Designing a minibinder against the ferredoxin subunit of methanesulfonate monooxygenase

The target is the methanesulfonate monooxygenase ferredoxin subunit from Pseudomonadota: MTWQKVCAADDIANNTLQRFEVDGVAIVVANYGDGFQAIAPYCPHMEEPLHESGILETSGVLTCSKHLWQWDIRTGEMVGMAEKSLLCYEIKVEAGDVLINLEKELVYEYDEEDELDDDDFFN

The starting design is a helical minibinder of 90 residues: SEERRVVREVKRRFRDFLDQPEPTKEKLEELFDEIERLFGGFSDRERREARQFVDVLERLGLFKDREAVRRLVMDQVKRLIRYWRERRRQ

This is the structural model for those sequences.
């Protein structure tokens, strides 16, 4: 196990997400008010950076604003229309520092896209 | 065909929605009611997703962003049409 410091707990405002690099690996840390979650930095749907597109509600629901996929930030589990769970790193807070267990970079495998529908839809 | 007619009518109602000066929750609900009527009713999945979609847009304050509404509503209408086509073939 390789625990590494990401940031100070006070670096992340409640109900926000921030991107960090730890040993050359990008990660996103969410502060959901009662705790912290560390996730792979992109939306499971498409390579959309969640620190930019993500909206974290006080309920703990994370929404990617591009296609409105949602997750429970505490568990990474799908909510509503999401079809893939978040990939989460083990995380803990020690002495005011946020640490993650970074053994391997977590990455999504993305499906082939049929996202040319816009032209077809209006033609 | 009936399928092609229904899809054409859904696209027309969506275009009417886009032409409105202010996209509101009420107007979007009206659009989905018209789509439901054109489909002859929604499946449980279609009904659940339409309701959740409207609630998410309102809760996140996205109705104020006309370009976001245009993109997101179009994507949702496409998904509803896809689900409807799929269940007709089964």
């Amino acid at each position: 196990m390789t625990w590494q410091k990401v940031c100070a707990a006070d670096d992340i405002a409640n109900n926000t997400l921030q991107r960090f690099e730890v040993d050359g690996v990008a990660i996103v840390v969410a502060n959901y008010g009662d705790g912290f979650q560390a996730i792979a930095p992109y939306c499971p749907h498409m390579e959309e950076p969640l620190h930019e597109s993500g909206i974290l509600e006080t309920s703990g629901v994370l929404t990617c604003s591009k296609h409105l996929w949602q997750w429970d930030i505490r568990t990474g589990e799908m909510v509503g229309m999401a079809e893939k769970s978040l990939l989460c790193y083990e995380i803990k807070v020690e002495a005011g520092d946020v640490l993650i267990n970074l053994e391997k970079e977590l990455v999504y495998e993305y499906d082939e896209e049929d996202e040319l529908d816009d032209d077809d839809f209006f033609n | 065909s009936e399928e092609r007619r229904v899809v054409r009518e859904v696209k027309r109602r969506f275009r009417d929605f886009l032409d409105q000066p202010e996209p509101t929750k009420e107007k979007l609900e009206e659009l989905f009611d018209e789509i439901e009527r054109l489909f002859g009713g929604f499946s449980d999945r279609e009904r659940r997703e339409a309701r959740q979609f409207v609630d998410v847009l309102e809760r996140l304050g996205l109705f104020k962003d006309r370009e976001a509404v245009r993109r997101l509503v179009m994507d949702q209408v496409k998904r509803l049409i896809r689900y409807w086509r799929e269940r007709r073939r089964q």

The site spans target strand residues I55, E57, T63 and L68 to Q70, loops carrying H45, S65 to H67, M81 and E83, and a helical tail with D117, D118, F121 and F122. Binder helix 3 lies mainly against the strands, helix 1 meets the tail, and helix 4 reaches from the K66 loop to the tail. All structures and binding outcomes here are computational predictions, not measurements.

Mutations always belong to the binder. Each mutant is built on and compared with the reference, the best design so far, which is initially the starting sequence.

1. L57M/R71S leaves the modelled interaction about the same. Methionine takes over the leucine's contact with target L68. Serine gives up the arginine's packing and backbone hydrogen bond with target K66, but also removes a positive charge beside that lysine, and binder L72 now touches it. These effects may cancel, and the reference is unchanged.

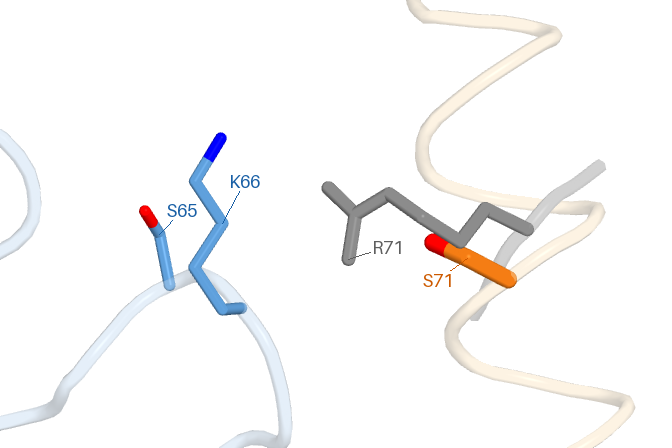
R71S beside target S65 and K66, with the old side chain in gray, the new one in orange and target residues in blue. Throughout, dashed lines are the polar contacts of just the one model drawn; only those that persist from model to model count as bonds in the text.

2. K11M/F14K is neither favored nor disfavored by the calculation. Binder position 11 trades packing and a backbone hydrogen bond at target F121 for packing on F122. Binder K14 holds neither of these rings, where F14 touched both, and binder M74 also loses its tail contacts. The contacts do not explain why so much loss costs so little. Neither mutation is kept.

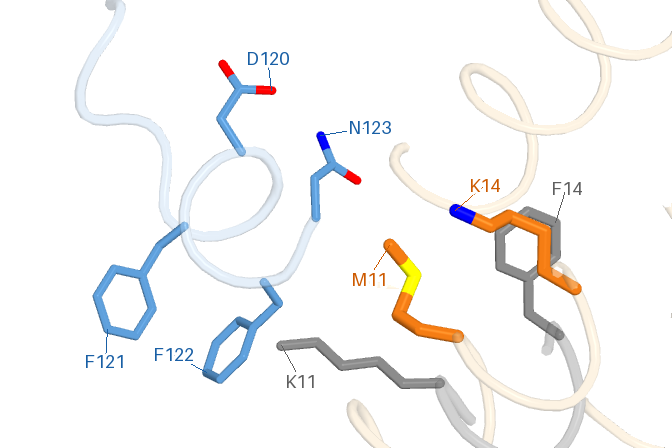
K11M/F14K with target residues D120 to N123.

3. L72M/K78N is expected to be a weaker binder. In the reference, binder L72 rests on target H67 and L68, while binder K78 pairs with target D118 and lies against F121. Asparagine cannot supply that salt bridge, but the mutant cannot be placed reliably on the target, so its contacts are unknown and neither mutation can be singled out.

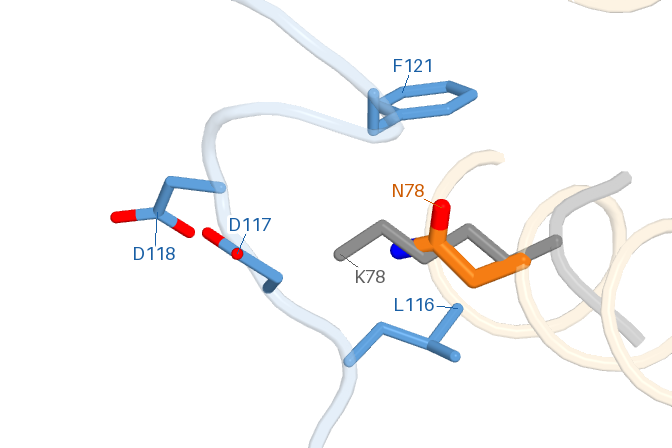
K78N with target L116, D117, D118 and F121.

4. With D75Y, the modelled interaction gets much stronger. The aspartate on helix 4 sat near another negative charge, target D118. Tyrosine removes that pairing, packs against target H45, H67 and M81, and hydrogen bonds to W69. Binder R79 also engages, gaining packing and a backbone hydrogen bond at target M81 and a salt bridge with E83. The gain probably combines relief of repulsion with a large ring that offers both surface and a polar tip. This mutant becomes the reference.

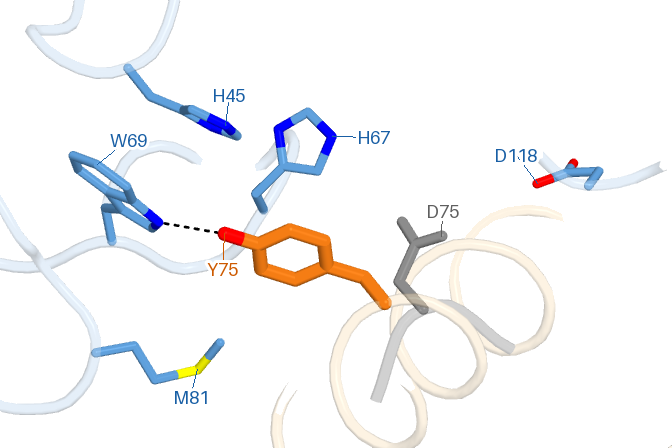
D75Y among target H45, H67, W69, M81 and D118.

5. The calculation disfavors F14L/R59E. Binder L14 touches target F121 as well as F122, so helix 1 stays engaged. On helix 3, however, the salt bridge from R59 to target E57 becomes a pair of neighboring acids, and binder L60 loses contact with target E57 and T63. The charge reversal is the likelier cause, though it is not tested alone.

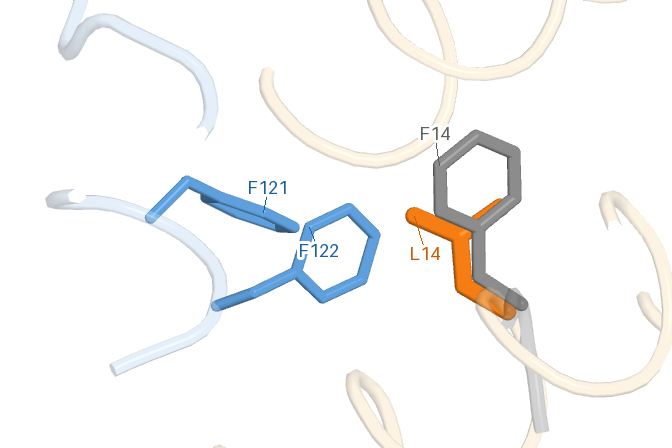
F14L beside target F121 and F122.

6. F53T/R71G weakens the modelled interaction. Threonine only grazes target L68, where phenylalanine packed, and glycine loses the backbone hydrogen bond to target K66. Farther along helix 4, R79 lets go of target M81, and binder R82 loses its salt bridge with target E83. Since serine was tolerated at position 71 in mutant 1, glycine may be loosening the helix, but the two mutations are not separated here.

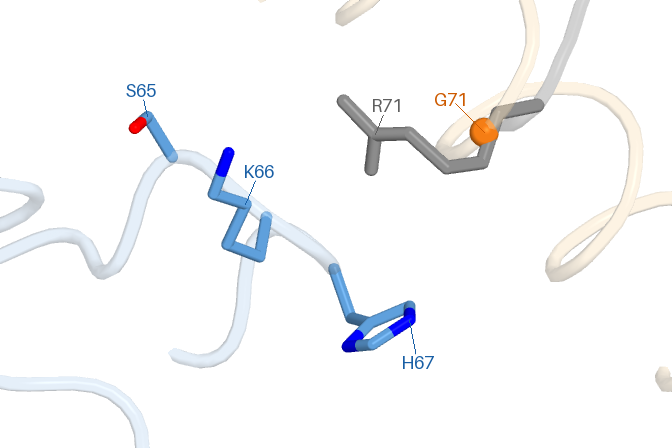
R71G with target S65, K66 and H67.

7. E49D/R79Q is disfavored by the calculation. The shorter acid at binder position 49 still touches target M81. Glutamine, in contrast, keeps none of the arginine's contacts with target M81 and E83, and binder Y75 loses its hydrogen bond to target W69. A new salt bridge from binder R45 to target E83 apparently does not make up the difference.

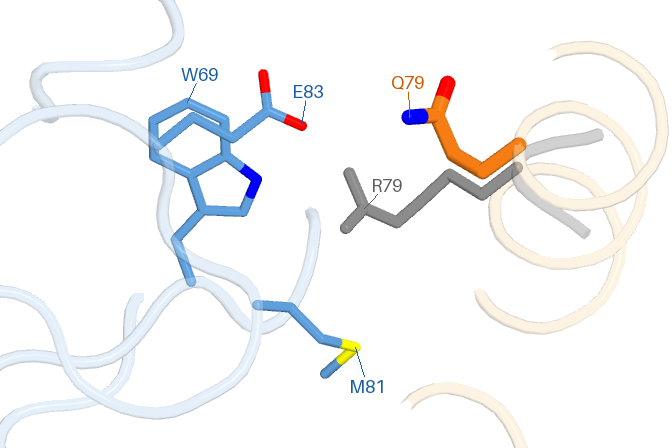
R79Q with target W69, M81 and E83.

8. For E49Q/V56L, the modelled interaction gets weaker. Leucine adds target Q70 to the valine's contact with L68, but binder F53 and L57 both come off target L68, which suggests that the new side chain crowds its neighbors. Binder Q49 also retains little of the contact with target M81, and binder K11 loses its hydrogen bond to target F121. A contact gained at one position can come with losses around it.

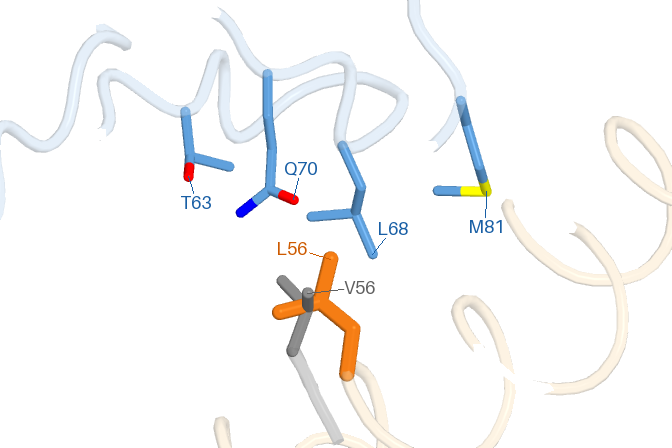
V56L with target T63, L68, Q70 and M81.

9. R59N/M74V is expected to bind more weakly. Valine preserves the methionine's packing on target F122, whereas the short, neutral asparagine loses the salt bridge to target E57 and finds no lasting replacement. As in mutant 5, the contacts point toward position 59.

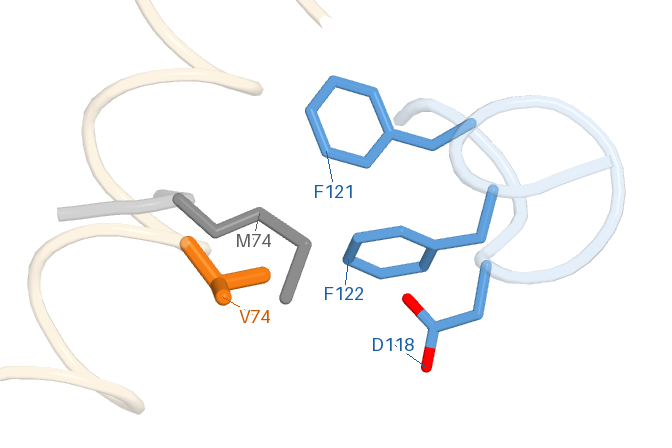
M74V with target D118, F121 and F122.

10. The calculation strongly disfavors R59N/L60M. The salt bridge to target E57 is lost again, and binder M60 keeps the leucine's contacts with target I55 and T63 but not with E57. Having both positions release this glutamate may contribute, although mutant 5 has similar losses at a smaller cost. New contacts from binder L18 to target F122 and binder Y83 to target E83 do not rescue the design.

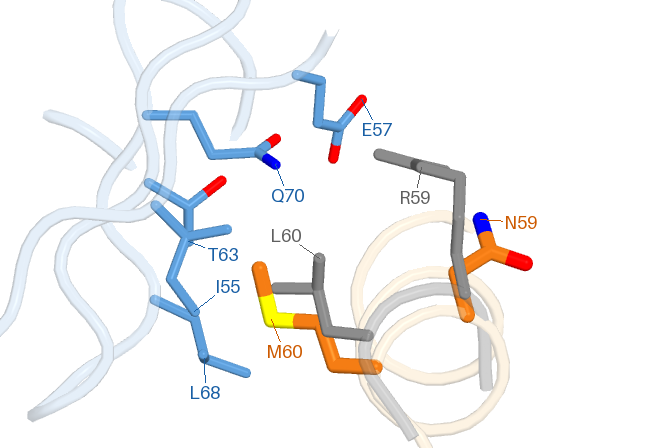
R59N/L60M with target I55, E57, T63, L68 and Q70.

11. K78Q/R82K makes little difference to the modelled interaction. Salt bridges to target D118 and E83 disappear from these positions, but glutamine still lies against target F121 and hydrogen bonds to the backbone of L116. Binder R70 picks up target D118, so alternative polar partners may cover the loss. The D75Y design remains the reference.

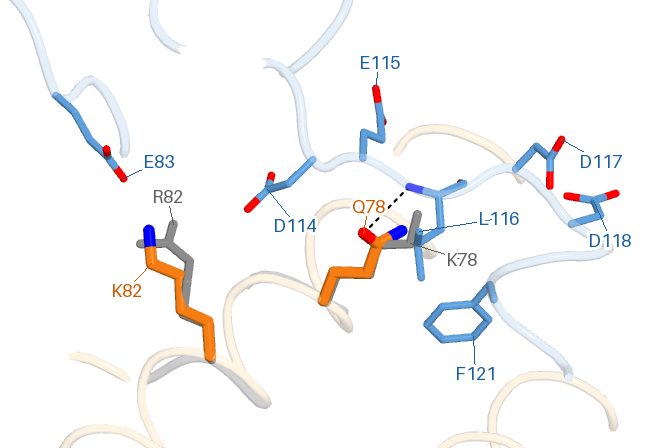
K78Q/R82K with target E83, L116, D118 and F121.

12. F53A/R79P is expected to be a much weaker binder. No dependable model of the complex emerges, so only the old contacts can be read. Alanine removes the ring that rested on target L68, and proline removes the side chain that held target M81 and E83. Proline also lacks a backbone amide hydrogen and may distort helix 4.

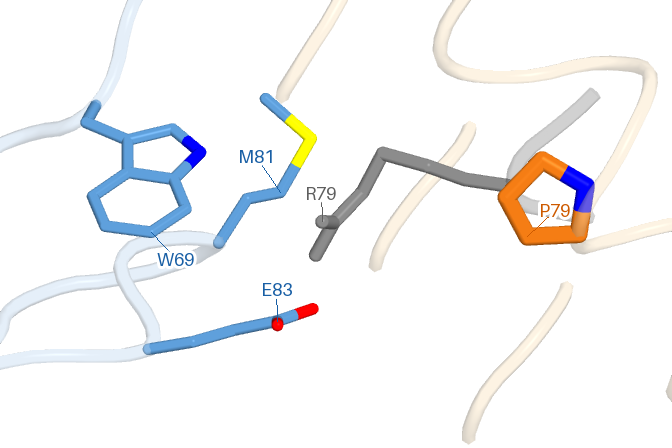
R79P with target W69, M81 and E83.

13. L72I/I81V is favored by the calculation. Binder I72 keeps the contact with target L68 and gives up H67, while the smaller V81 touches target L116 in place of F121. Both positions stay hydrophobic, and their new shapes may seat helix 4 better, though the contacts offer no clear explanation. Both mutations join D75Y in the reference.

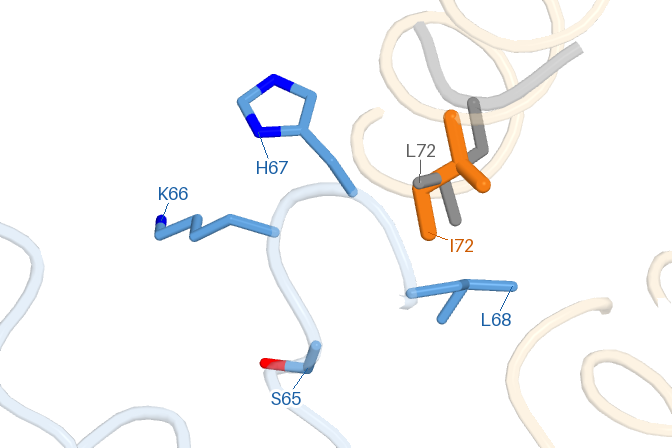
L72I beside target residues S65 to L68.

14. With F53T/V56I, the modelled interaction gets stronger. Isoleucine touches target L68 and Q70, as valine does in the current reference, while threonine again only brushes L68 and M81. Binder Y75, Q76 and R79 all stop packing on target M81, so the contacts alone do not account for the gain. Isoleucine, unlike the leucine of mutant 8, keeps valine's branch near the backbone, and its added bulk may fit well beside a smaller residue 53. The pair is carried forward into the reference.

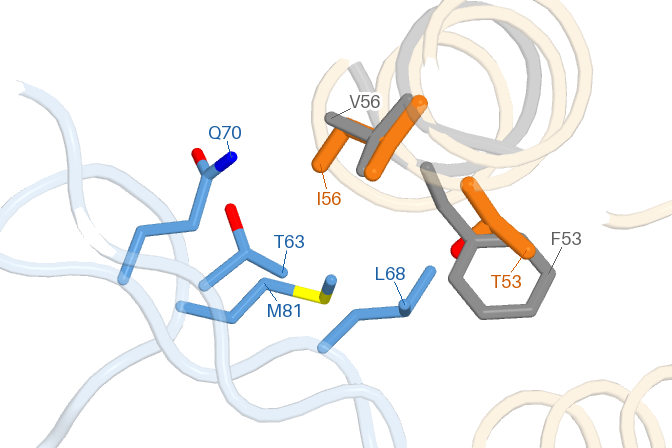
F53T/V56I with target T63, L68, Q70 and M81.

15. M74A/Q76H is expected to bind about as well as the reference. Alanine still touches target F122 but no longer reaches D118. Histidine turns a glancing contact with target M81 into packing and adds a hydrogen bond to the backbone of target H67. Gain and loss may balance, and the pair is not kept.

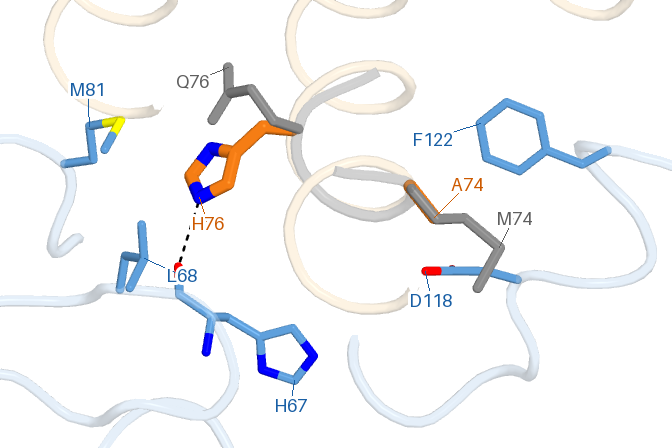
M74A/Q76H with target H67, M81, D118 and F122.

16. L62V is disfavored by the calculation. This binder loop residue has only a marginal contact with target L68 as leucine, and no steady one as valine. So small a change hardly explains the result, and valine may instead alter the loop's shape or the binder's own packing.

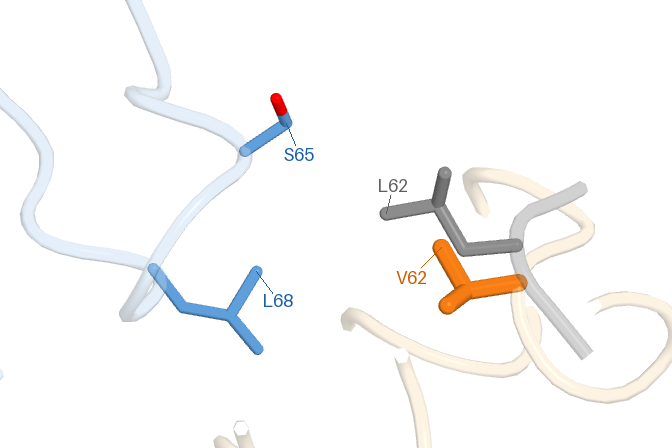
L62V near target S65 and L68.

17. L62F/Y75R makes the modelled interaction much weaker. Phenylalanine gains packing on target I55 and S65. Arginine touches target H67 and L116 but loses the tyrosine's contact with H45 and its hydrogen bond to W69, and binder R71 loses its hold on target S65 and K66. Losing the tyrosine is a plausible cause given mutant 4, although the bulkier F62 may also disturb the fit at this target loop.

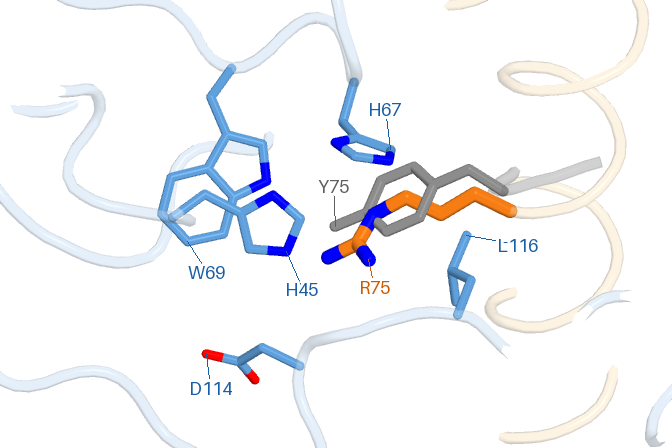
Y75R with target H45, H67, W69, D114 and L116.

The best design is mutant 14, which carries F53T/V56I/L72I/D75Y/I81V. Its interface is predicted with confidence, and it is expected to be a much stronger binder than the starting design. Its sequence is: SEERRVVREVKRRFRDFLDQPEPTKEKLEELFDEIERLFGGFSDRERREARQTVDILERLGLFKDREAVRRIVMYQVKRLVRYWRERRRQ

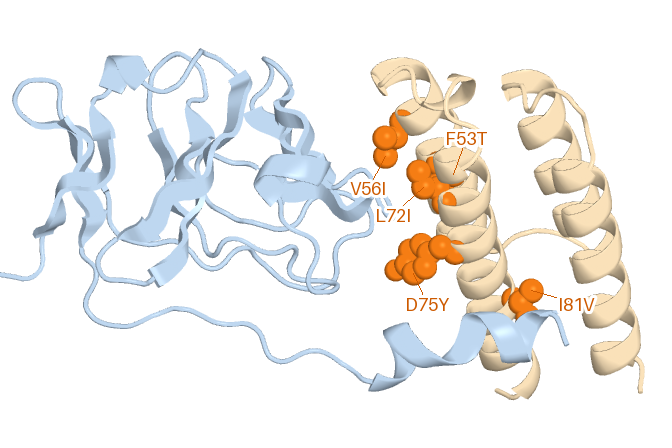
The final complex, with the target in pale blue, the binder in pale orange and the side chains that differ from the start as orange spheres.

The predictions favor, above all, tyrosine at binder position 75, where its ring meets target H45 and H67 and it hydrogen bonds to W69. This is the only gain traced to a single mutation. Paired mutations suggest keeping arginine at binder positions 59 and 79, opposite target E57 and E83. Around target L68, the favored design uses branched hydrophobic side chains, I56, L57 and I72, with T53 accepted alongside I56 and V81 alongside I72. Binder L60 covers target I55, E57 and T63, and leucine is also preferred at loop position 62. Binder positions 11, 14, 74 and 78, which face the target's tail, appear more tolerant, since each changes in at least one mutant without a net cost.

The calculations argue against acids at binder positions 59 and 75, where the target is already negative, and against valine at 62. Less directly, they also argue against arginine at 75, neutral amides at 59 or 79, and glycine or proline within helix 4.